Q: What surface of the target does this binder cover?

A: The target is a UspA domain-containing protein from Actinomyces. The binder, a 64-residue miniprotein, covers a strand near the target's C-terminus, the loop leading into it and parts of the helices on either side. All structures and binding effects described here come from computation rather than measurement, so they may be mistaken.

Q: The target sequence is: MAIVLSYHGNRESEAALQEALRLADVRRTSVVVVLARRESEDDARTAEDAEELLWSHLRHADIPFEIRHTQHEQEVADAVLDAAEEISADLIVLGLRPGGSGRTTVGPNASRILLDAPCPVVTTTTHR

The starting binder is: SNYLDEFEFPDGIALVFPVKDKEKYLELSEKILKAYEENKDTLSHDELLEKILKIIDDFLKENS

Predicted structure:
């Protein structure tokens, strides 16, 4: 059916996007990308900048896609879980941040997604 | 809430599956580990991940 991921324009979400696109190609399915407004980084990246970067990746991928924005006061985890249930997603892909020592950390939104996911979740971590 | 544990590949990609019953989780986990050990030297990463995802999907359908 489809793969769901969240995207914020940071390194974790770039890795998650690339994995989701690779999986979608292998599985011959589409991706639904939840573009998160709530998570801002110390980088000067806005939701609009993240969307432009996302489009630059998607225009070069031969994969059907849909971009969804988080709604007013909506937590990213709720948006991802709602999308996954609505479309009967086959898979969720999450990018996880390495800890200060290179260990993986799981934030509040990622924890909620893992606990409540209606389908398997693939997690990715950048190790650079 | 799902039973949280994960199957981790050597490259840092991990797989968490939506099973709420510990006994069913352990049963599925054993199937995944067996498939991994039998195929890790002959299948590419993508082929192995897809095979494991198919095992999970079949298991969830049988136990839904």
């Amino acid at each position: 059916m489809a793969i769901v991921l969240s995207y914020h324009g940071n390194r974790e979400s770039e890795a998650a996007l690339q994995e989701a696109l690779r999986l979608a190609d292998v599985r011959r399915t589409s991706v639904v990308v939840v573009l998160a407004r709530r998570e801002s980084e110390d980088d000067a990246r806005t939701a609009e900048d993240a969307e432009e970067l996302l489009w630059s990746h998607l225009r070069h991928a031969d994969i059907p896609f849909e971009i969804r924005h988080t709604q007013h006061e909506q937590e990213v985890a709720d948006a991802v879980l709602d999308a996954a249930e609505e479309i009967s997603a086959d898979l969720i892909v999450l990018g996880l941040r390495p800890g200060g020592s290179g260990r993986t950390t799981v934030g509040p939104n990622a924890s909620r997604i893992l606990l409540d996911a209606p389908c398997p979740v693939v997690t990715t971590t950048t190790h650079r | 809430s799902n039973y949280l544990d994960e199957f981790e590949f050597p490259d840092g990609i991990a797989l968490v599956f939506p099973v709420k019953d510990k006994e069913k989780y352990l049963e599925l986990s054993e199937k995944i580990l067996k498939a991994y050990e039998e195929n890790k030297d002959t299948l590419s990463h993508d082929e192995l991940l897809e095979k494991i995802l198919k095992i999970i999907d079949d298991f969830l359908k049988e136990n839904s």

How do they fit together?

A: The binder's second strand pairs with the target's strand at Val121 and Thr123. Its N-terminal segment lies against target Leu114 and Leu115, while its second helix meets target Arg22, Leu23, Arg27 and Leu91.

Q: What does the binder mutation Leu15→Gln do?

A: Leu15, in the second strand, rests against target Val122. Predicted binding is reduced, and the starting design stays. The variant has no reliably modelled position on the target, but a polar amide is probably a poor partner for valine's hydrocarbon.

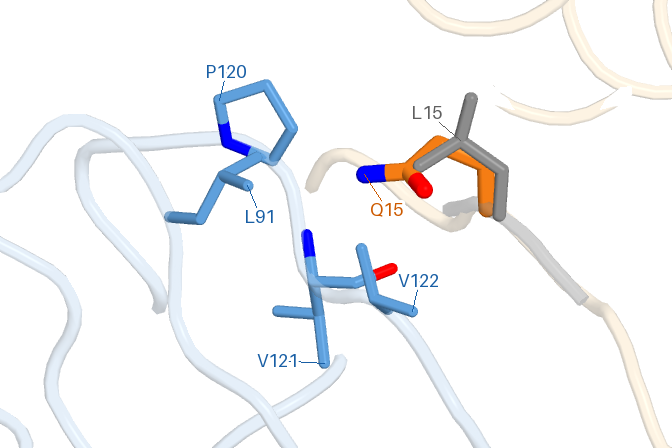
Leu15→Gln is shown with the old side chain in gray, the new one in orange, and target Leu91, Pro120, Val121 and Val122 in blue. Throughout, dashed lines are the polar contacts of just the one model drawn; the text counts only contacts that most of the models share.

Q: What about Leu4→Arg/Ala14→Glu/Val16→Ile?

A: Leu4, in the first strand, touches target Leu114 and Leu115. Ala14 and Val16 make backbone hydrogen bonds to target Thr123 and Val121, respectively, and Val16 also meets Leu114. This variant ranks far lower, with no dependable placement. New charges beside a largely nonpolar surface may be responsible, though the mutations cannot be judged separately.

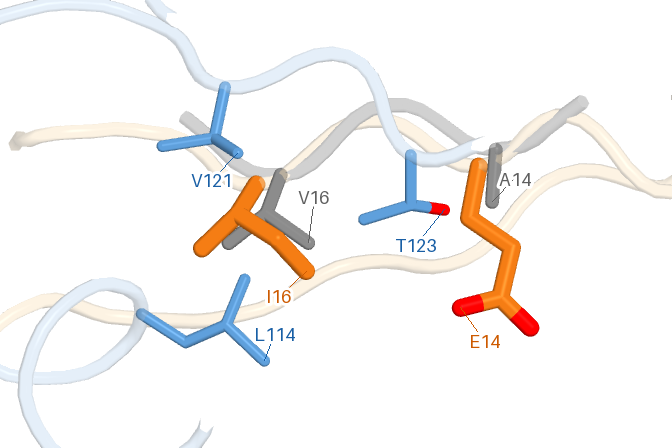
Val16→Ile and Ala14→Glu appear with target Leu114, Val121 and Thr123.

Q: How does Asp46→Leu/Glu50→Asn/Lys54→Arg fare?

A: All lie in the second helix. Asp46 forms a salt bridge with target Arg22, as Glu50 does with target Arg27, while Lys54 has no consistent partner. Predicted binding is improved, making this the best design so far. Leu46 nestles against target Arg22, Leu23 and Val26, and Asn50 touches Val26 and hydrogen-bonds to Arg27. Arg54 still lacks a steady contact. Covering nonpolar surface plausibly outweighs the lost salt bridges, but the credit belongs to the set.

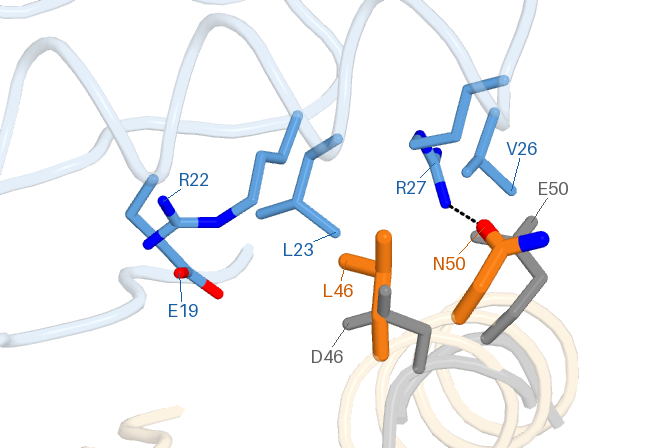
Asp46→Leu and Glu50→Asn are shown with target Glu19, Arg22, Leu23, Val26 and Arg27.

Q: On that background, what happens with Leu15→Pro?

A: This is again the strand leucine next to target Val122. The calculation strongly disfavors the mutation and cannot place the binder with confidence. Proline lacks a backbone NH and restricts the chain's shape, so it probably distorts the pairing strand.

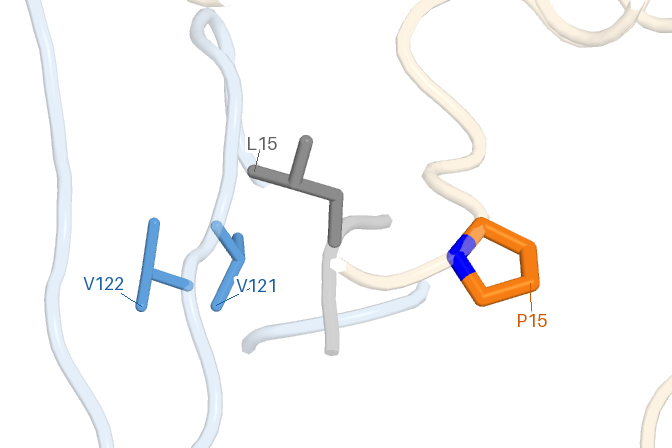
Leu15→Pro is overlaid on the earlier design's pose, with target Val121 and Val122.

Q: And Leu49→Ile/Leu53→Lys?

A: From the second helix, Leu49 contacts target Leu23, and Leu53 contacts target Arg27 and Leu91. The pair is predicted to be very damaging, and no trustworthy complex emerges. Lysine would bring positive charge near an arginine and a leucine, while isoleucine branches close to the backbone and suits helices less well. Either could matter.

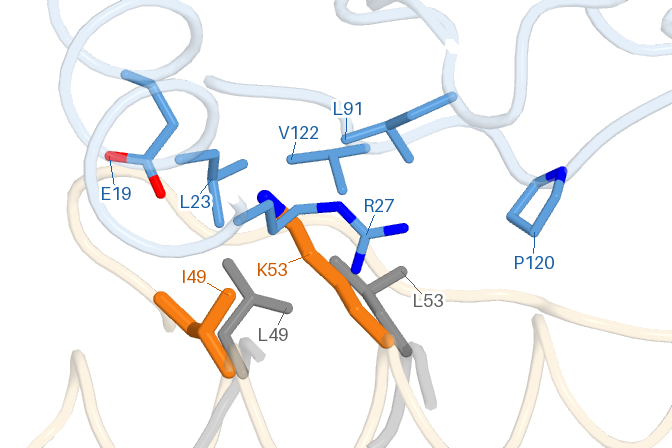
Leu53→Lys and Leu49→Ile are overlaid on the earlier design's pose, with target residues including Leu23, Arg27 and Leu91.

Q: What comes of Leu46→Asp/Asn50→Asp?

A: Leu46 covers target Arg22, Leu23 and Val26, and Asn50 meets Val26 and Arg27. Predicted binding is sharply reduced, and the binder's position becomes uncertain. Losing leucine's nonpolar cover is a plausible cause. Charge alone is an incomplete explanation, since the starting design also has acids at both positions.

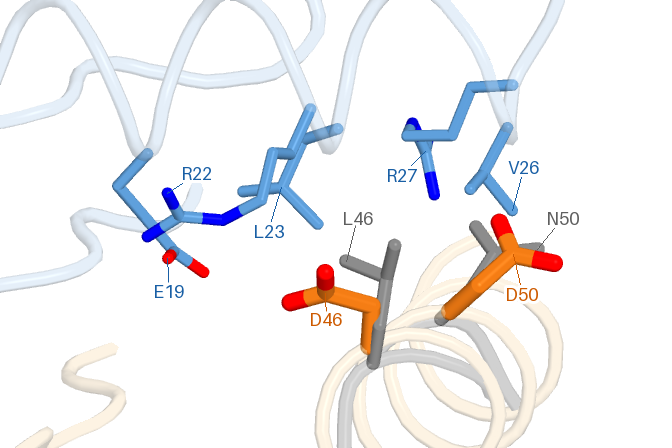
Leu46→Asp and Asn50→Asp appear with target Glu19, Arg22, Leu23, Val26 and Arg27.

Q: What about Ser1→Arg/Gly12→Leu/Leu53→Arg?

A: Ser1 grazes target Leu115 and Asp116, Gly12 in the second strand makes a backbone hydrogen bond with target Thr125, and Leu53 lies against target Arg27 and Leu91. The variant is far inferior by the score, and its contacts cannot be read reliably. Bulk at position 12 might disturb strand pairing, or Arg53 might repel the target's arginine.

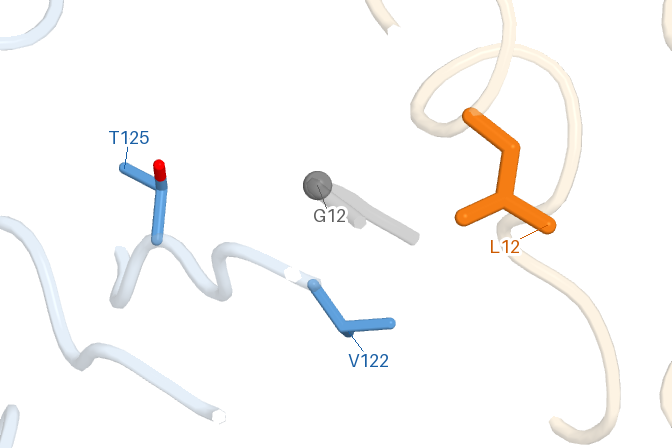
Gly12→Leu is overlaid on the earlier design's pose, with target Val122 and Thr125.

Q: And Ser1→Val alone?

A: The terminal serine has only glancing contact with target Leu115 and Asp116. The variant ranks lower, so serine stays. Valine brushes only Leu115, a small difference that does not explain the result.

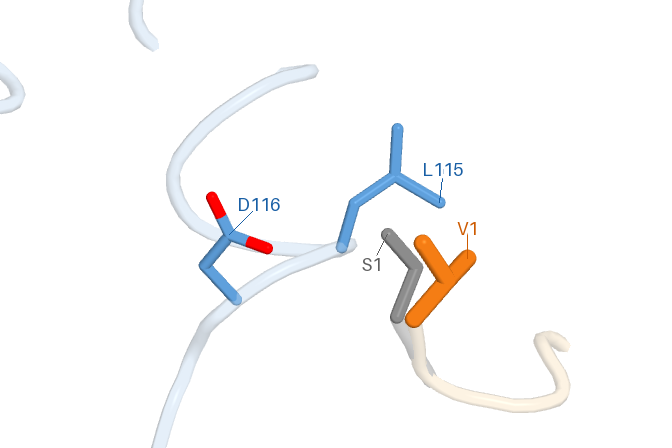
Ser1→Val is shown with target Leu115 and Asp116.

Q: What does Phe17→Val do?

A: Phe17, in the second strand, just reaches target Pro120. The mutation is strongly favored by the calculation and joins the best design so far. Val17 has no steady target contact itself, but binder Leu53 gains contact with Pro120, while binder Leu15 loses its close fit against target Val122. The benefit may be indirect: valine suits strands, and removing the ring could let the helix settle closer.

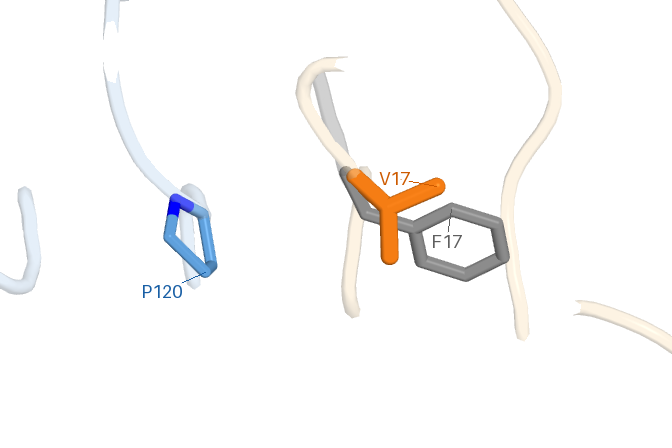
Phe17→Val is shown with target Pro120.

Q: From there, how does Ala14→His/Pro18→Val fare?

A: Ala14 pairs with the backbone of target Thr123, and Pro18, farther along the strand, fits against the target loop at Pro118, Cys119 and Pro120. Predicted binding is greatly reduced. His14 keeps the backbone bond, but Val18 only skims target Leu114 and Leu115, and binder Asn2 loses its hydrogen bonds to target Leu115 and Ala117. Proline's rigid ring may help seat this region, although histidine could share the blame.

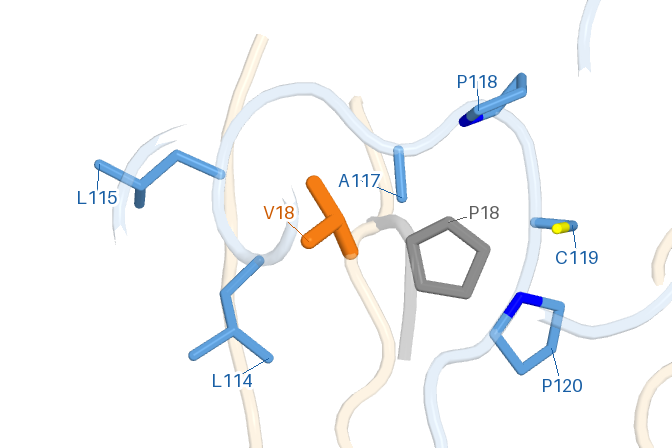
Pro18→Val appears with target Leu114, Leu115 and Ala117 through Pro120.

Q: What about Ser1→Thr/Gly12→Ile?

A: In the best design so far, Ser1 rests on target Leu115 and Gly12 bonds to the backbone of target Thr125. This variant ranks much lower. Thr1 has no lasting contact, and Ile12 loses that bond, only grazing target Thr123 and Thr124. Binder Asn2 and Leu4 also lose contacts, despite gains for binder Ala14 and Leu60. Such scattered changes suggest that the whole binder shifts.

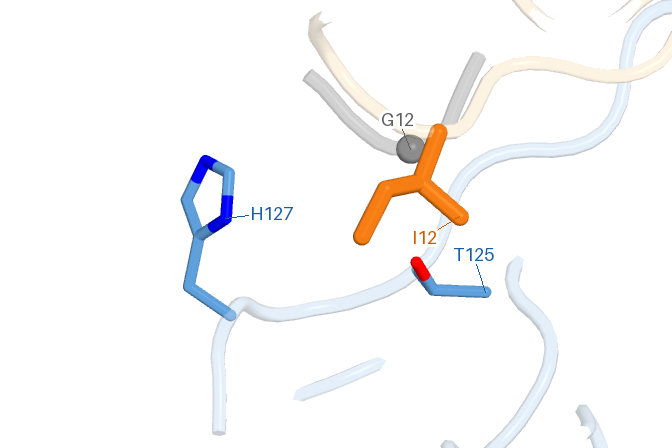
Gly12→Ile is shown with target Thr125 and His127.

Q: What happens with Asn2→Lys?

A: Asn2, in the N-terminal loop, touches target Leu115 and hydrogen-bonds to the backbone of both Leu115 and Ala117. The mutation is predicted to be highly damaging. Lys2 keeps the Leu115 contact and the Ala117 bond but no longer hydrogen-bonds to Leu115. Binder Leu4 and Pro18 lose target Leu114 and Pro118, respectively, and binder Leu53 trades target Pro120 for Val122. In this particular background, asparagine seems to help position the binder.

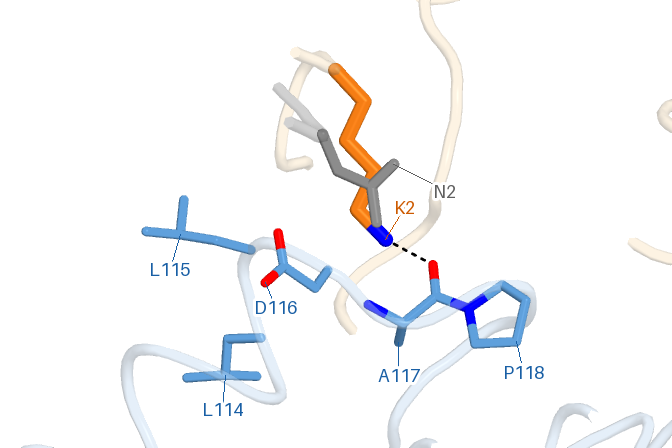
Asn2→Lys appears with target Leu114 through Pro118.

Q: And Leu4→Ala/Leu53→Phe?

A: Leu4 contacts target Leu114 and Leu115, while Leu53 sits among target Arg27, Leu91 and Pro120. The calculation heavily disfavors the pair and finds no convincing arrangement. Alanine may leave a gap, and phenylalanine may fit its site poorly.

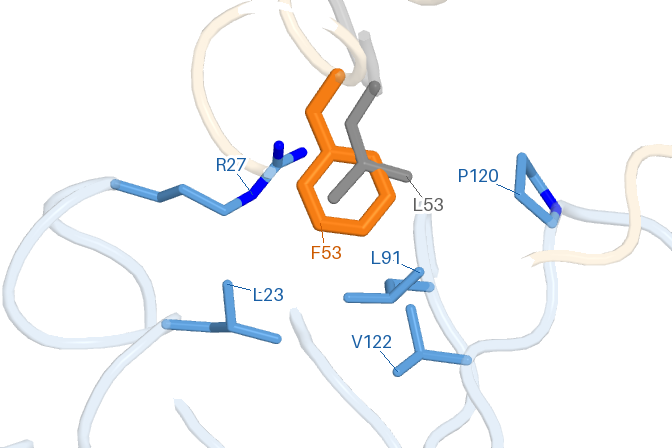
Leu53→Phe is shown with target Leu23, Arg27, Leu91, Pro120 and Val122.

Q: How about Leu15→Phe/Pro18→Val/Leu46→Met?

A: Leu15 now lightly touches target Pro120 through Val122, Pro18 meets the target loop, and Leu46 covers target Arg22, Leu23 and Val26. The variant ranks far lower, with its placement unresolved. All the replacements are nonpolar, which suggests that shape matters too.

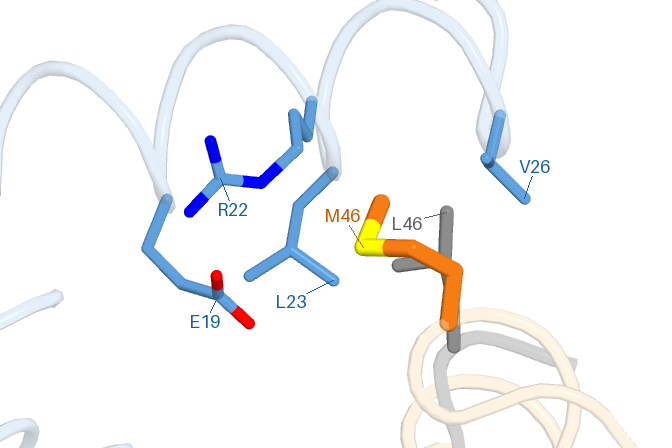
Leu46→Met appears with target Glu19, Arg22, Leu23 and Val26.

Q: What does Asp11→Tyr/Pro18→Met do?

A: Asp11, in a loop, brushes target Thr125 and His127, and Pro18 lies against target Pro118 through Pro120. Predicted binding is much reduced. Tyr11 makes the same faint contacts, but Met18 moves to target Leu115, where binder Asn2 loses its hold. The longer side chain may displace the N-terminal segment.

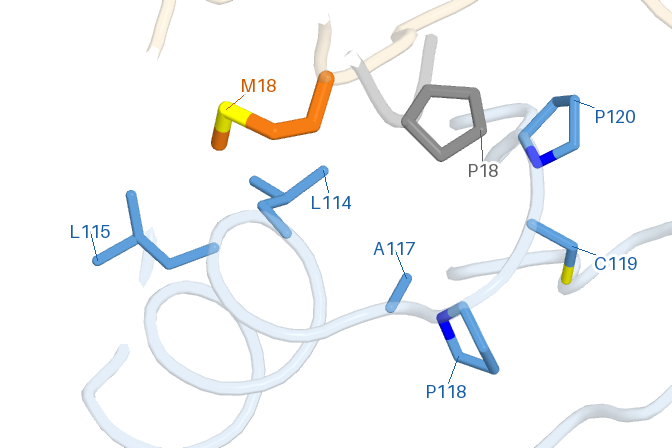
Pro18→Met is shown with target Leu114, Leu115 and Ala117 through Pro120.

Q: And Pro18→Lys/Leu53→Phe?

A: Pro18 occupies that same target loop, and Leu53 contacts target Arg27, Leu91 and Pro120. By the score, this variant is greatly inferior. Lys18 hydrogen-bonds to the backbone of target Leu115, from which binder Asn2 again separates. Phe53 keeps Arg27 and Leu91 but loses Pro120. The recurring pattern points toward the loss of proline, without isolating it.

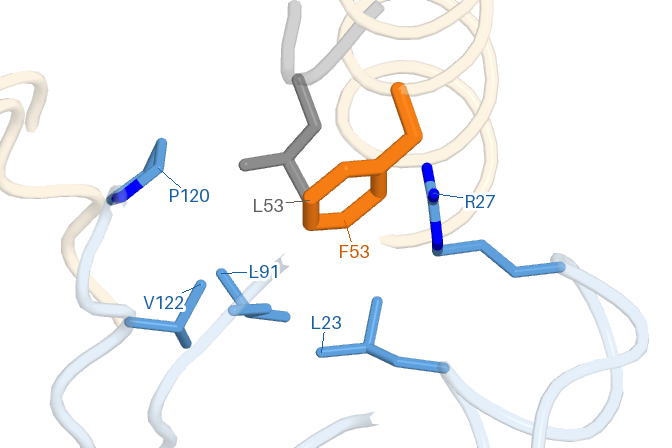
Leu53→Phe appears with target Leu23, Arg27, Leu91, Pro120 and Val122.

Q: What about Asn2→Lys/Ile13→Thr?

A: Asn2 bonds to target Leu115 and Ala117, and Ile13, in the second strand, contacts target Glu19 and Thr124. The pair is predicted to be advantageous and gives the best design so far. Lys2 hydrogen-bonds to the Leu115 backbone, while Thr13 only skims target Val122 and Thr123. Binder His45 gains a hydrogen bond to target Glu19, and binder Val17 and Leu53 reach target Pro120 and Leu23, respectively. Binder Leu4, Gly12 and Pro18 lose contacts.

Since Lys2 alone ranks far lower, Thr13 makes the difference here, perhaps by leaving room for His45 beside Glu19. Its effect without Lys2 is unknown.

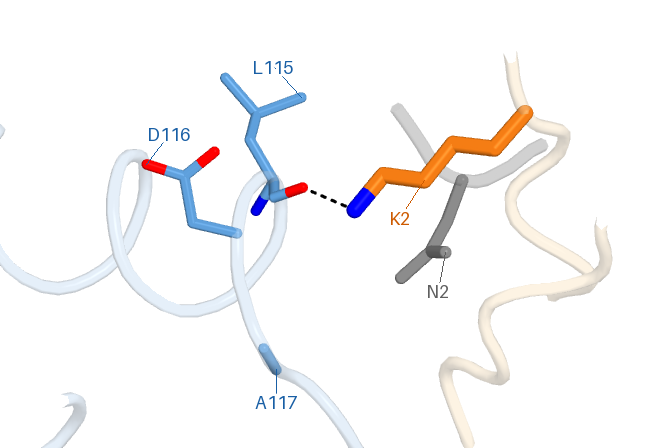
Asn2→Lys is shown with target Leu115, Asp116 and Ala117, with the old binder overlaid on the new pose.

Q: With those in place, how does Pro18→Tyr/Leu46→Ile fare?

A: Pro18 now rests on target Cys119, and Leu46 on target Arg22, Leu23 and Val26. The variant is strongly disfavored by the calculation. Ile46 keeps the same partners, but Tyr18 moves to target Leu115, which binder Leu4 loses. Binder Leu60 also loses target Pro120, although binder Leu49 gains target Val122. The large ring may crowd the N-terminal segment, though isoleucine could contribute.

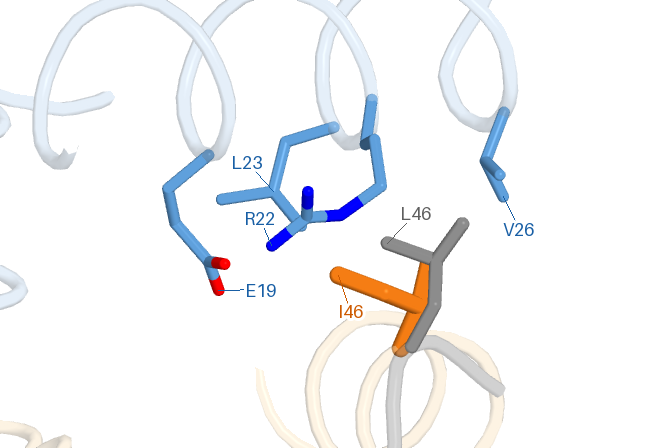
Leu46→Ile appears with target Glu19, Arg22, Leu23 and Val26.

Q: Which design is best overall?

A: It carries Asn2→Lys/Ile13→Thr/Phe17→Val/Asp46→Leu/Glu50→Asn/Lys54→Arg, ranks far higher than the start and has a confidently predicted interface.

Its sequence is: SKYLDEFEFPDGTALVVPVKDKEKYLELSEKILKAYEENKDTLSHLELLNKILRIIDDFLKENS

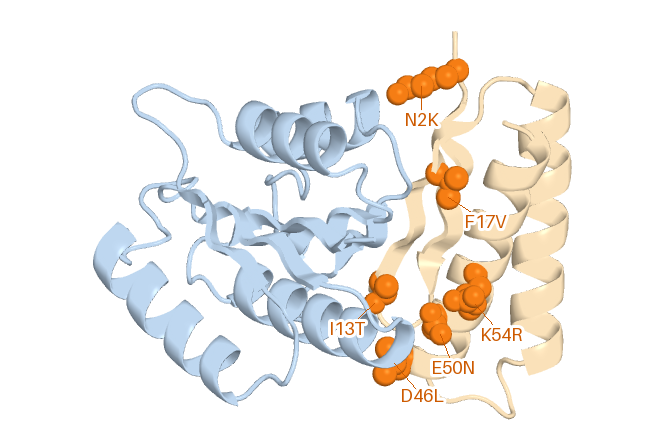
The whole final complex shows the target in pale blue and the binder in pale orange, with side chains that differ from the start as orange spheres.

Q: What does this target want from a binder?

A: The predictions favor a paired strand with well-fitted nonpolar side chains around it. Binder Ala14 and Val16 supply backbone bonds to target Thr123 and Val121. Along that strand, leucine is preferred at 15, valine over phenylalanine at 17, and apparently proline at 18, although its replacements all come with other mutations. Binder Leu4 covers target Leu115, and Lys2 is favored only alongside Thr13.

On the binder's helix, the predictions favor leucines at 46, 49 and 53 over the patch formed by target Leu23, Val26, Leu91 and Val122. Polar residues serve the rim: binder His45 meets target Glu19, and binder Asn50 and Asp57 meet target Arg27.

The calculation disfavors glutamine or proline at binder position 15. With less certainty, because the mutations come in groups, it also argues against charges at 4, 46 and 53, bulk at 12, and giving up Pro18.